# Designing a nanobody against a Tremellomycetes Cx9C protein

The target is the IMS import disulfide relay-system CHCH-CHCH-like Cx9C domain-containing protein from Tremellomycetes.

Target sequence: MDLSYNVVAANCATQMAKYQECVLKNQAGDWNQICRPEGRALAACADAAVPHLAELKASCAEQIATYRQCLEKHSSQPDEVISKNCGGLMKTLWECTEKTVADIEKREAGEKKLI

Starting nanobody, numbered sequentially along its chain: EVQLVESGGGVVQPGGSLRLSCAASGNSISDYGMYWYRQAAGIERELIASIKSDGRIKYVDSVKGRFTISRDNSENTMYLQMNSLRAEDTGLYYCARDSHKHPLLGVLLDDFKLYWGQGTLVTVSS

Every structure and binding outcome here comes from computation, not from experiment.

## Trial 1

Imagine a binder that differs from the starting design only by S50I and F112W. How would its affinity compare?

Its predicted affinity is roughly unchanged. In CDR2, I50 trades serine's hydrogen bond to target N6 for packing. In CDR3, the larger W112 reaches target Y5 and M16 but leaves A43, keeping the backbone hydrogen bond to Q20. These gains and losses may offset each other. Neither change is kept.

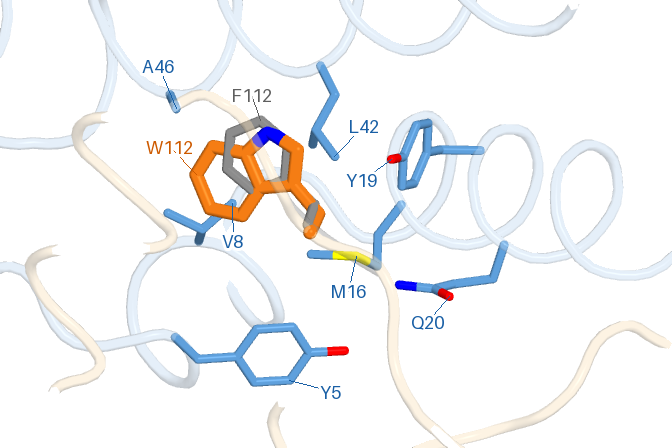
F112W, with the old side chain in gray, the new one in orange, and target residues including Y5, M16 and Q20 in blue. The close-ups each come from a single predicted structure, whose polar contacts are dashed; only those that persist from model to model count as bonds in the text.

## Trial 2

True or false: L104D strengthens predicted binding to the target.

True, modelled binding improves. In CDR3, L104 lies against target L3, L56, W94 and T97. Of these, aspartate keeps only L3, but it adds a hydrogen bond to the backbone of target S4. That bond plausibly outweighs both the lost packing and the nearby negative charge of target D2. L104D is carried forward.

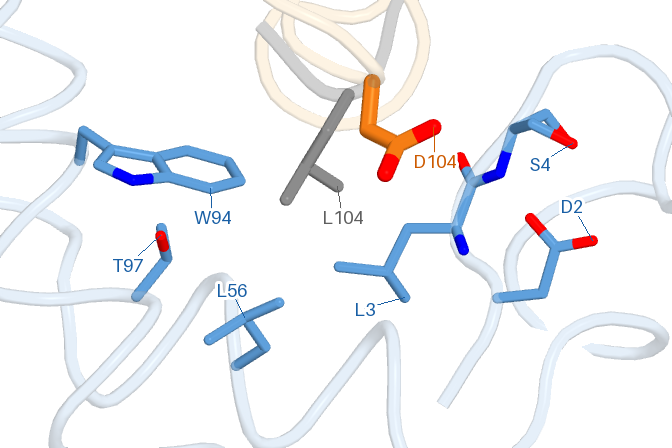
L104D beside target D2, L3, S4 and W94.

## Trial 3

How would binding shift if the best design so far took on K101P and D104L?

It is predicted to weaken. Binder K101 only grazes target S83, whereas proline rests on M90. Leucine at binder position 104 regains target W94 and T97, but its side chain cannot hydrogen-bond to the S4 backbone. That loss is a likely cause, though the proline may contribute. Both changes are dropped.

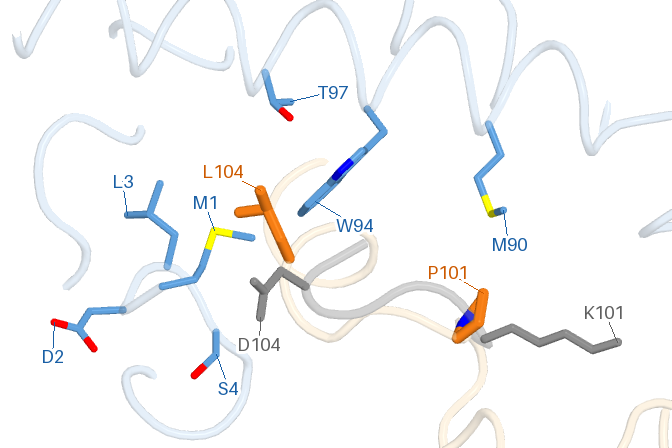
D104L and K101P with target L3, S4, M90 and W94.

## Trial 4

Do R56K, L105F, V107N and L109T together render the binder less effective?

Yes, it is predicted to bind less well. Binder position 56 has no lasting contact either way. In CDR3, F105 adds target Y67 and W94, and T109 adds packing on target R68. Binder N107 exchanges contact with target V8 for hydrogen bonds to the L3 and S4 backbone. Burying a polar amide beside target L53 may be costly, but the contacts alone do not explain the decline. None of these changes stays.

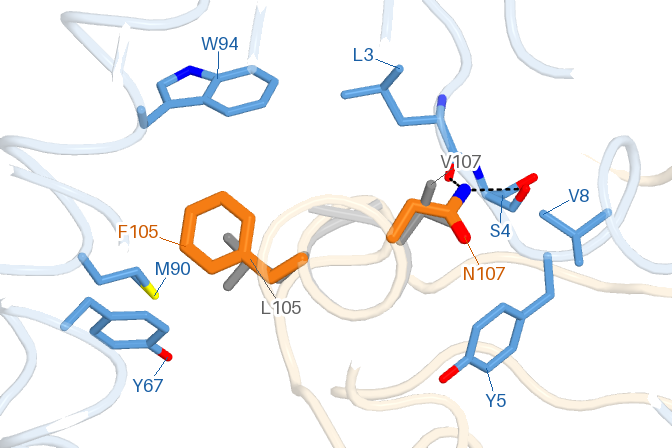
V107N and L105F among target L3, S4, V8, Y67 and W94.

## Trial 5

Imagine the best design so far altered only by R56S and V107I. How would its affinity compare?

Its computed affinity is higher. Binder position 56 still makes no stable contact, and I107 touches target V8 and L53 just as valine does. Elsewhere, binder Y37 gains a hydrogen bond to target Y5, and binder L47 settles against the same tyrosine. The benefit may therefore be indirect, and cannot be assigned to either change alone. Both are carried forward.

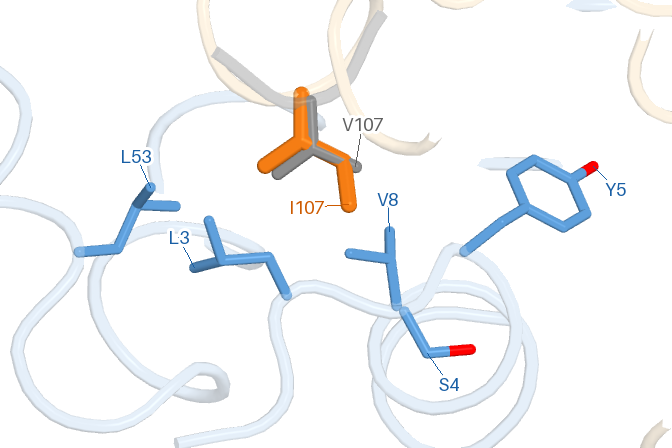
V107I near target Y5, V8 and L53.

## Trial 6

True or false: L114R strengthens predicted binding.

False; modelled binding gets far weaker. Near the end of CDR3, L114 presses against target Y5 and Q20. Arginine keeps the Q20 contacts but replaces the packing on Y5 with a hydrogen bond. Binder Y35 and Y37 also lose hold of that tyrosine, suggesting that its ring is left poorly covered in this design. The change is not kept.

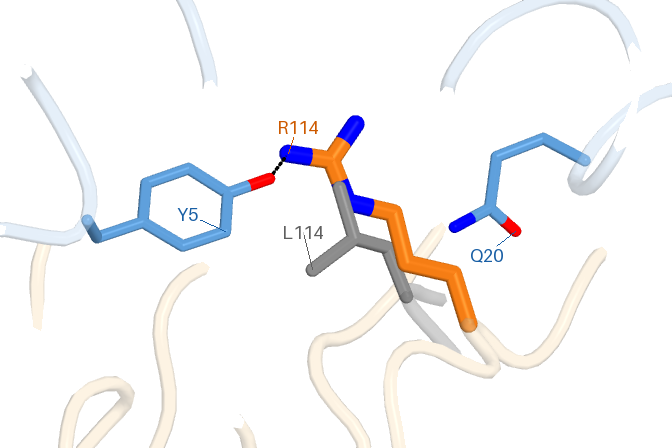
L114R with target Y5 and Q20.

## Trial 7

How would binding shift if the binder took on S50I and D104E?

It is expected to weaken. Binder I50 again gives up the hydrogen bond to target N6. Binder D104 touches only target L3 in the best design so far, and the longer glutamate also reaches W94, while binder H102 loses its contact with that tryptophan. Charge is conserved, so side-chain length or the missing N6 bond may be responsible. Both changes are dropped.

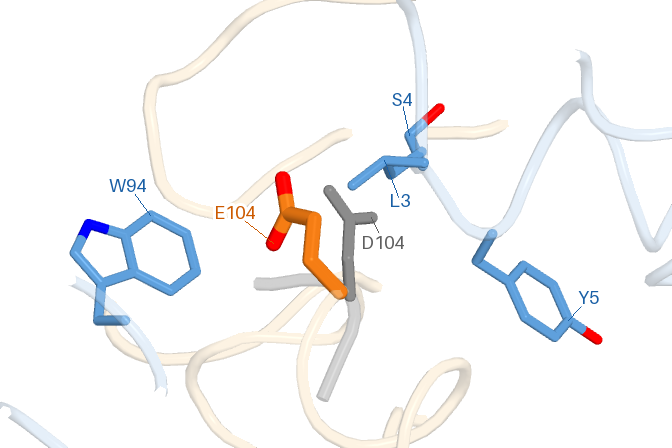
D104E beside target L3, S4, Y5 and W94.

## Trial 8

Do H102M and I107M render the binder less effective?

Yes, predicted binding is weaker. In CDR3, M102 keeps target W94 and adds M90. Binder M107 spreads across target L3, Y5, V50 and L53 but leaves V8, and binder L108 loses target T97. Flexible methionines may cost more to hold in place than their extra reach repays. Neither change is kept.

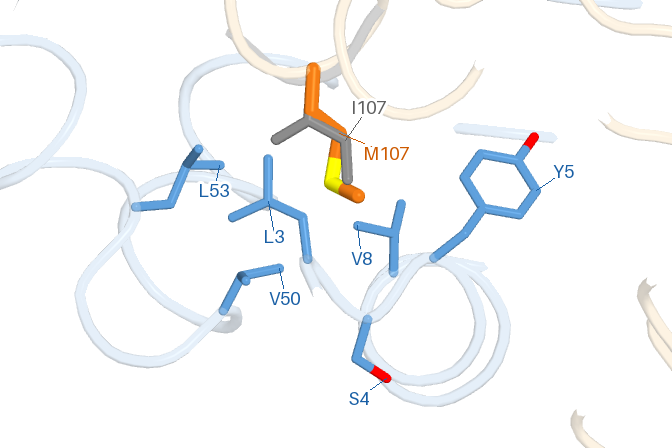
I107M among target L3, Y5, V8, V50 and L53.

## Trial 9

Imagine the best design so far with H102N, I107V, F112L and L114R. How would its affinity compare?

Its predicted affinity is higher. Binder N102 only brushes target W94, while V107 adds target S4 and Y5. Binder L112 leaves target Y19 and A43 and picks up Y5. Binder R114 hydrogen-bonds to target Y5, and framework R45 gains a salt bridge with target E21.

L114R alone is predicted to be very harmful in trial 6, where it makes the same contacts, so its effect seems to depend on its neighbours. Perhaps binder V107 and L112 now supply the nonpolar cover on target Y5 that arginine gives up. All four changes are carried forward.

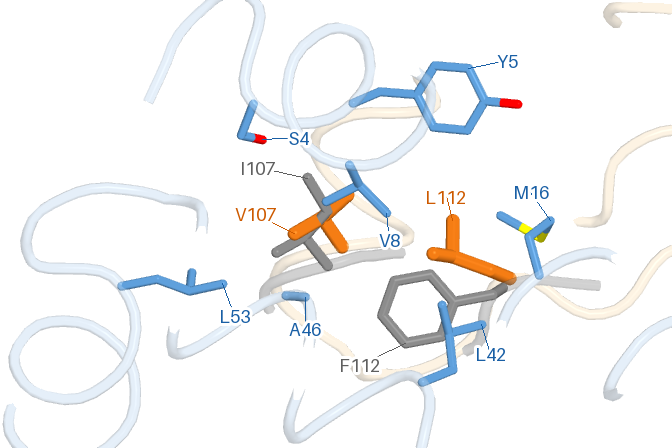
F112L and I107V with target Y5, V8, M16, L42 and L53.

## Trial 10

True or false: Y35V with L108M strengthens predicted binding.

False; modelled binding gets far weaker. The variant has no reliable bound arrangement, so its contacts are unknown. Beforehand, Y35 in CDR1 scarcely meets target Y5, whereas binder L108 nestles among target L56, I64, L93, W94 and T97. That hydrophobic pocket may prefer branched leucine, though losing Y35 could also disturb the nanobody itself. Both changes are dropped.

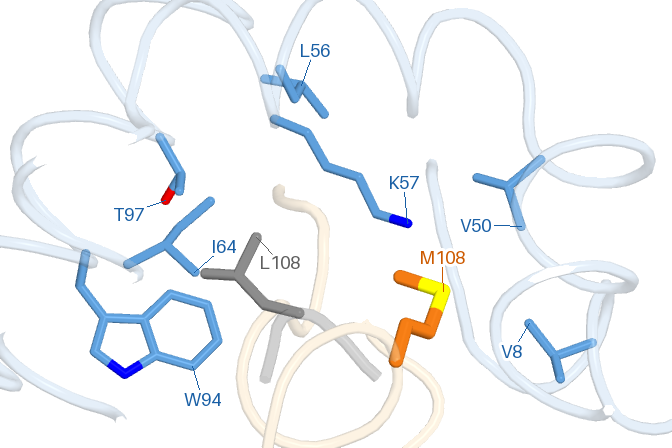
L108M with target L56, I64, W94 and T97.

## Trial 11

How would binding shift if the binder took on N27F, L112F, K113F and R114K?

It is predicted to weaken greatly. In CDR1, F27 loses asparagine's hydrogen bond to target D79. Binder F112 and K114 both lack the earlier backbone hydrogen bonds to target Q20, and binder F113 keeps target V23 and W31 but loses Y19. The missing backbone bonds suggest that this stretch of CDR3 sits less snugly. None of the changes stays.

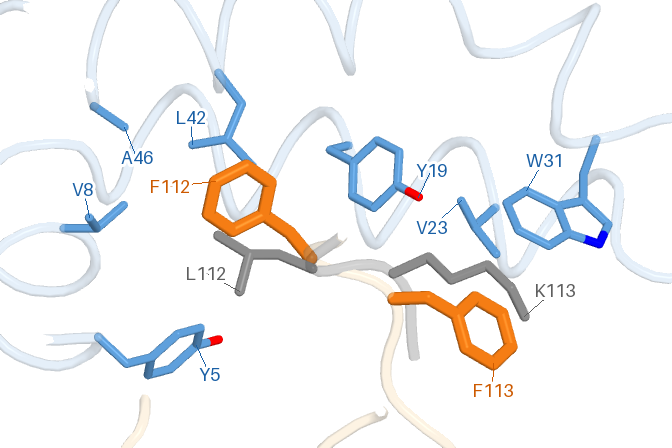
L112F and K113F beside target Y19, V23, W31 and L42.

## Trial 12

Do L108H and K113V render the binder less effective?

Yes, it is predicted to bind far less well, and it cannot be placed on the target with confidence. Polar histidine probably suits the hydrophobic pocket around binder L108 poorly. Valine may also be too short to replace binder K113, whose long side chain lies against target Y19, V23 and W31. Either could be responsible, and neither is kept.

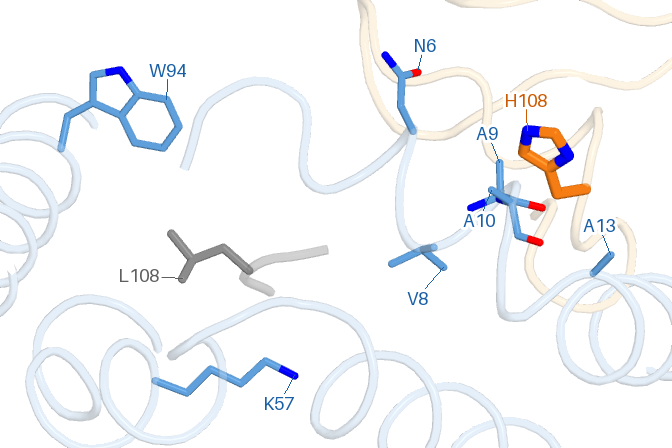
L108H, with the variant laid onto the earlier design's pose, shown with target V8, A9, K57 and W94.

## Trial 13

Imagine a version that differs only by N27Y, H100W, L112V and R114Q. How would its affinity compare with that of the best design so far?

Its computed affinity is far lower. Binder W100 makes fuller contact with target L71, but Y27 loses the hydrogen bond to target D79, and binder Y32 lets go of that aspartate too. Binder V112 and Q114 both hydrogen-bond to target Y5 but no longer hold Q20. As in trial 11, losing these polar anchors may explain the decline. All four changes are dropped.

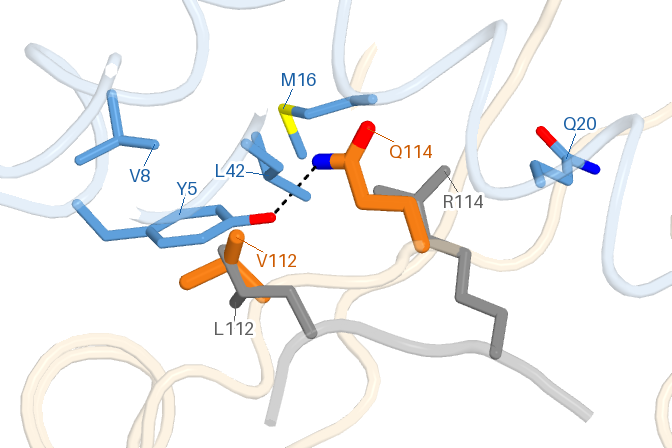
L112V and R114Q near target Y5, M16, Q20 and L42.

## Trial 14

True or false: D104F with K113F strengthens predicted binding.

False; modelled binding gets far weaker, and no trustworthy complex emerges. In the best design so far, binder D104 hydrogen-bonds to the backbone of target L3, S4 and Y5 and to the S4 side chain. A phenyl ring cannot make those bonds, a plausible cause that cannot be separated from the loss of binder K113. Neither change is kept.

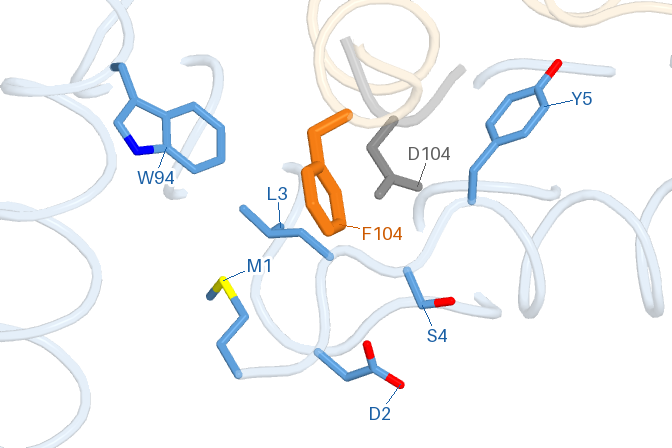
D104F with target D2, L3, S4 and Y5.

## Trial 15

How would binding shift if the binder took on Y35V and D104W?

It is expected to weaken sharply. Binder V35 makes no persistent contact, and W104 replaces aspartate's hydrogen bonds with packing on target L3 and W94. The nanobody shifts, breaking the links from its N27 to target D79 and from its R45 to target E21. The bulky indole may force this movement, though Y35V could share the blame. Both changes are dropped.

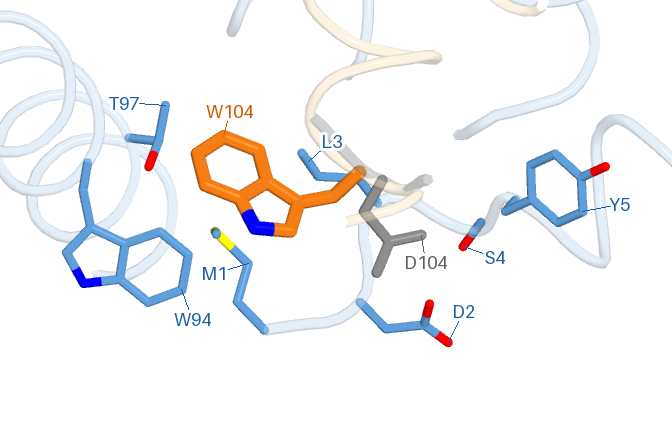
D104W beside target L3, S4, W94 and T97.

## Trial 16

Does D104L alone render the binder less effective?

Yes, predicted binding is weaker. Leucine touches target L3 and W94 but forfeits the hydrogen bonds to L3, S4 and Y5, while binder L108 loses target I64 and L93. This single change mirrors trial 2 and suggests that polar anchoring is worth more here than hydrophobic contact. D104 stays.

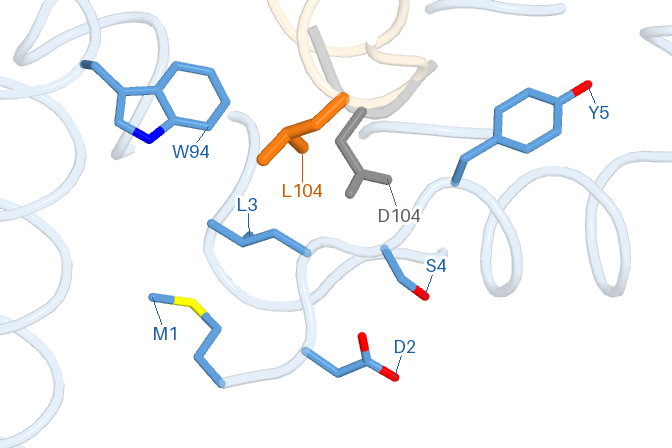
D104L with target L3, S4, Y5 and W94.

## What the target wants from a binder

The best design overall comes from trial 9. It differs from the start by R56S, H102N, L104D, F112L and L114R, and is predicted to bind far better, with a confidently modelled interface.

Final sequence: EVQLVESGGGVVQPGGSLRLSCAASGNSISDYGMYWYRQAAGIERELIASIKSDGSIKYVDSVKGRFTISRDNSENTMYLQMNSLRAEDTGLYYCARDSHKNPDLGVLLDDLKRYWGQGTLVTVSS

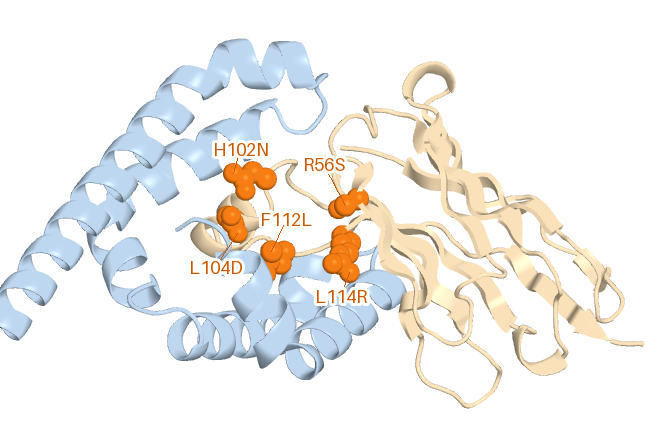
The whole final complex, with the target in pale blue, the binder in pale orange, and side chains that differ from the start as orange spheres.

The predictions favor an interface carried mainly by CDR3. The clearest preference is for aspartate at binder position 104, where a short carboxylate can accept hydrogen bonds at the start of the target's first helix. Nearby, they favor branched hydrophobic side chains: valine or isoleucine at 107 against target V8 and L53, and leucine at 108 in the pocket around target L56 and W94. Binder L105 and L109 rest on target Y67.

Further along the binder, the favored combination is L112, K113 and R114, which covers target Y5, packs against V23 and W31, and keeps backbone hydrogen bonds to Q20. Outside CDR3, binder N27 and Y32 provide polar partners for target D79, and binder R45 pairs with target E21.

The predictions argue against hydrophobic or longer residues at binder position 104, and against R114 without its accompanying changes. They also disfavor variants that put asparagine or methionine at 107, or that replace binder N27, Y35, L108 or K113, although those changes appear only in combinations and their individual costs remain uncertain.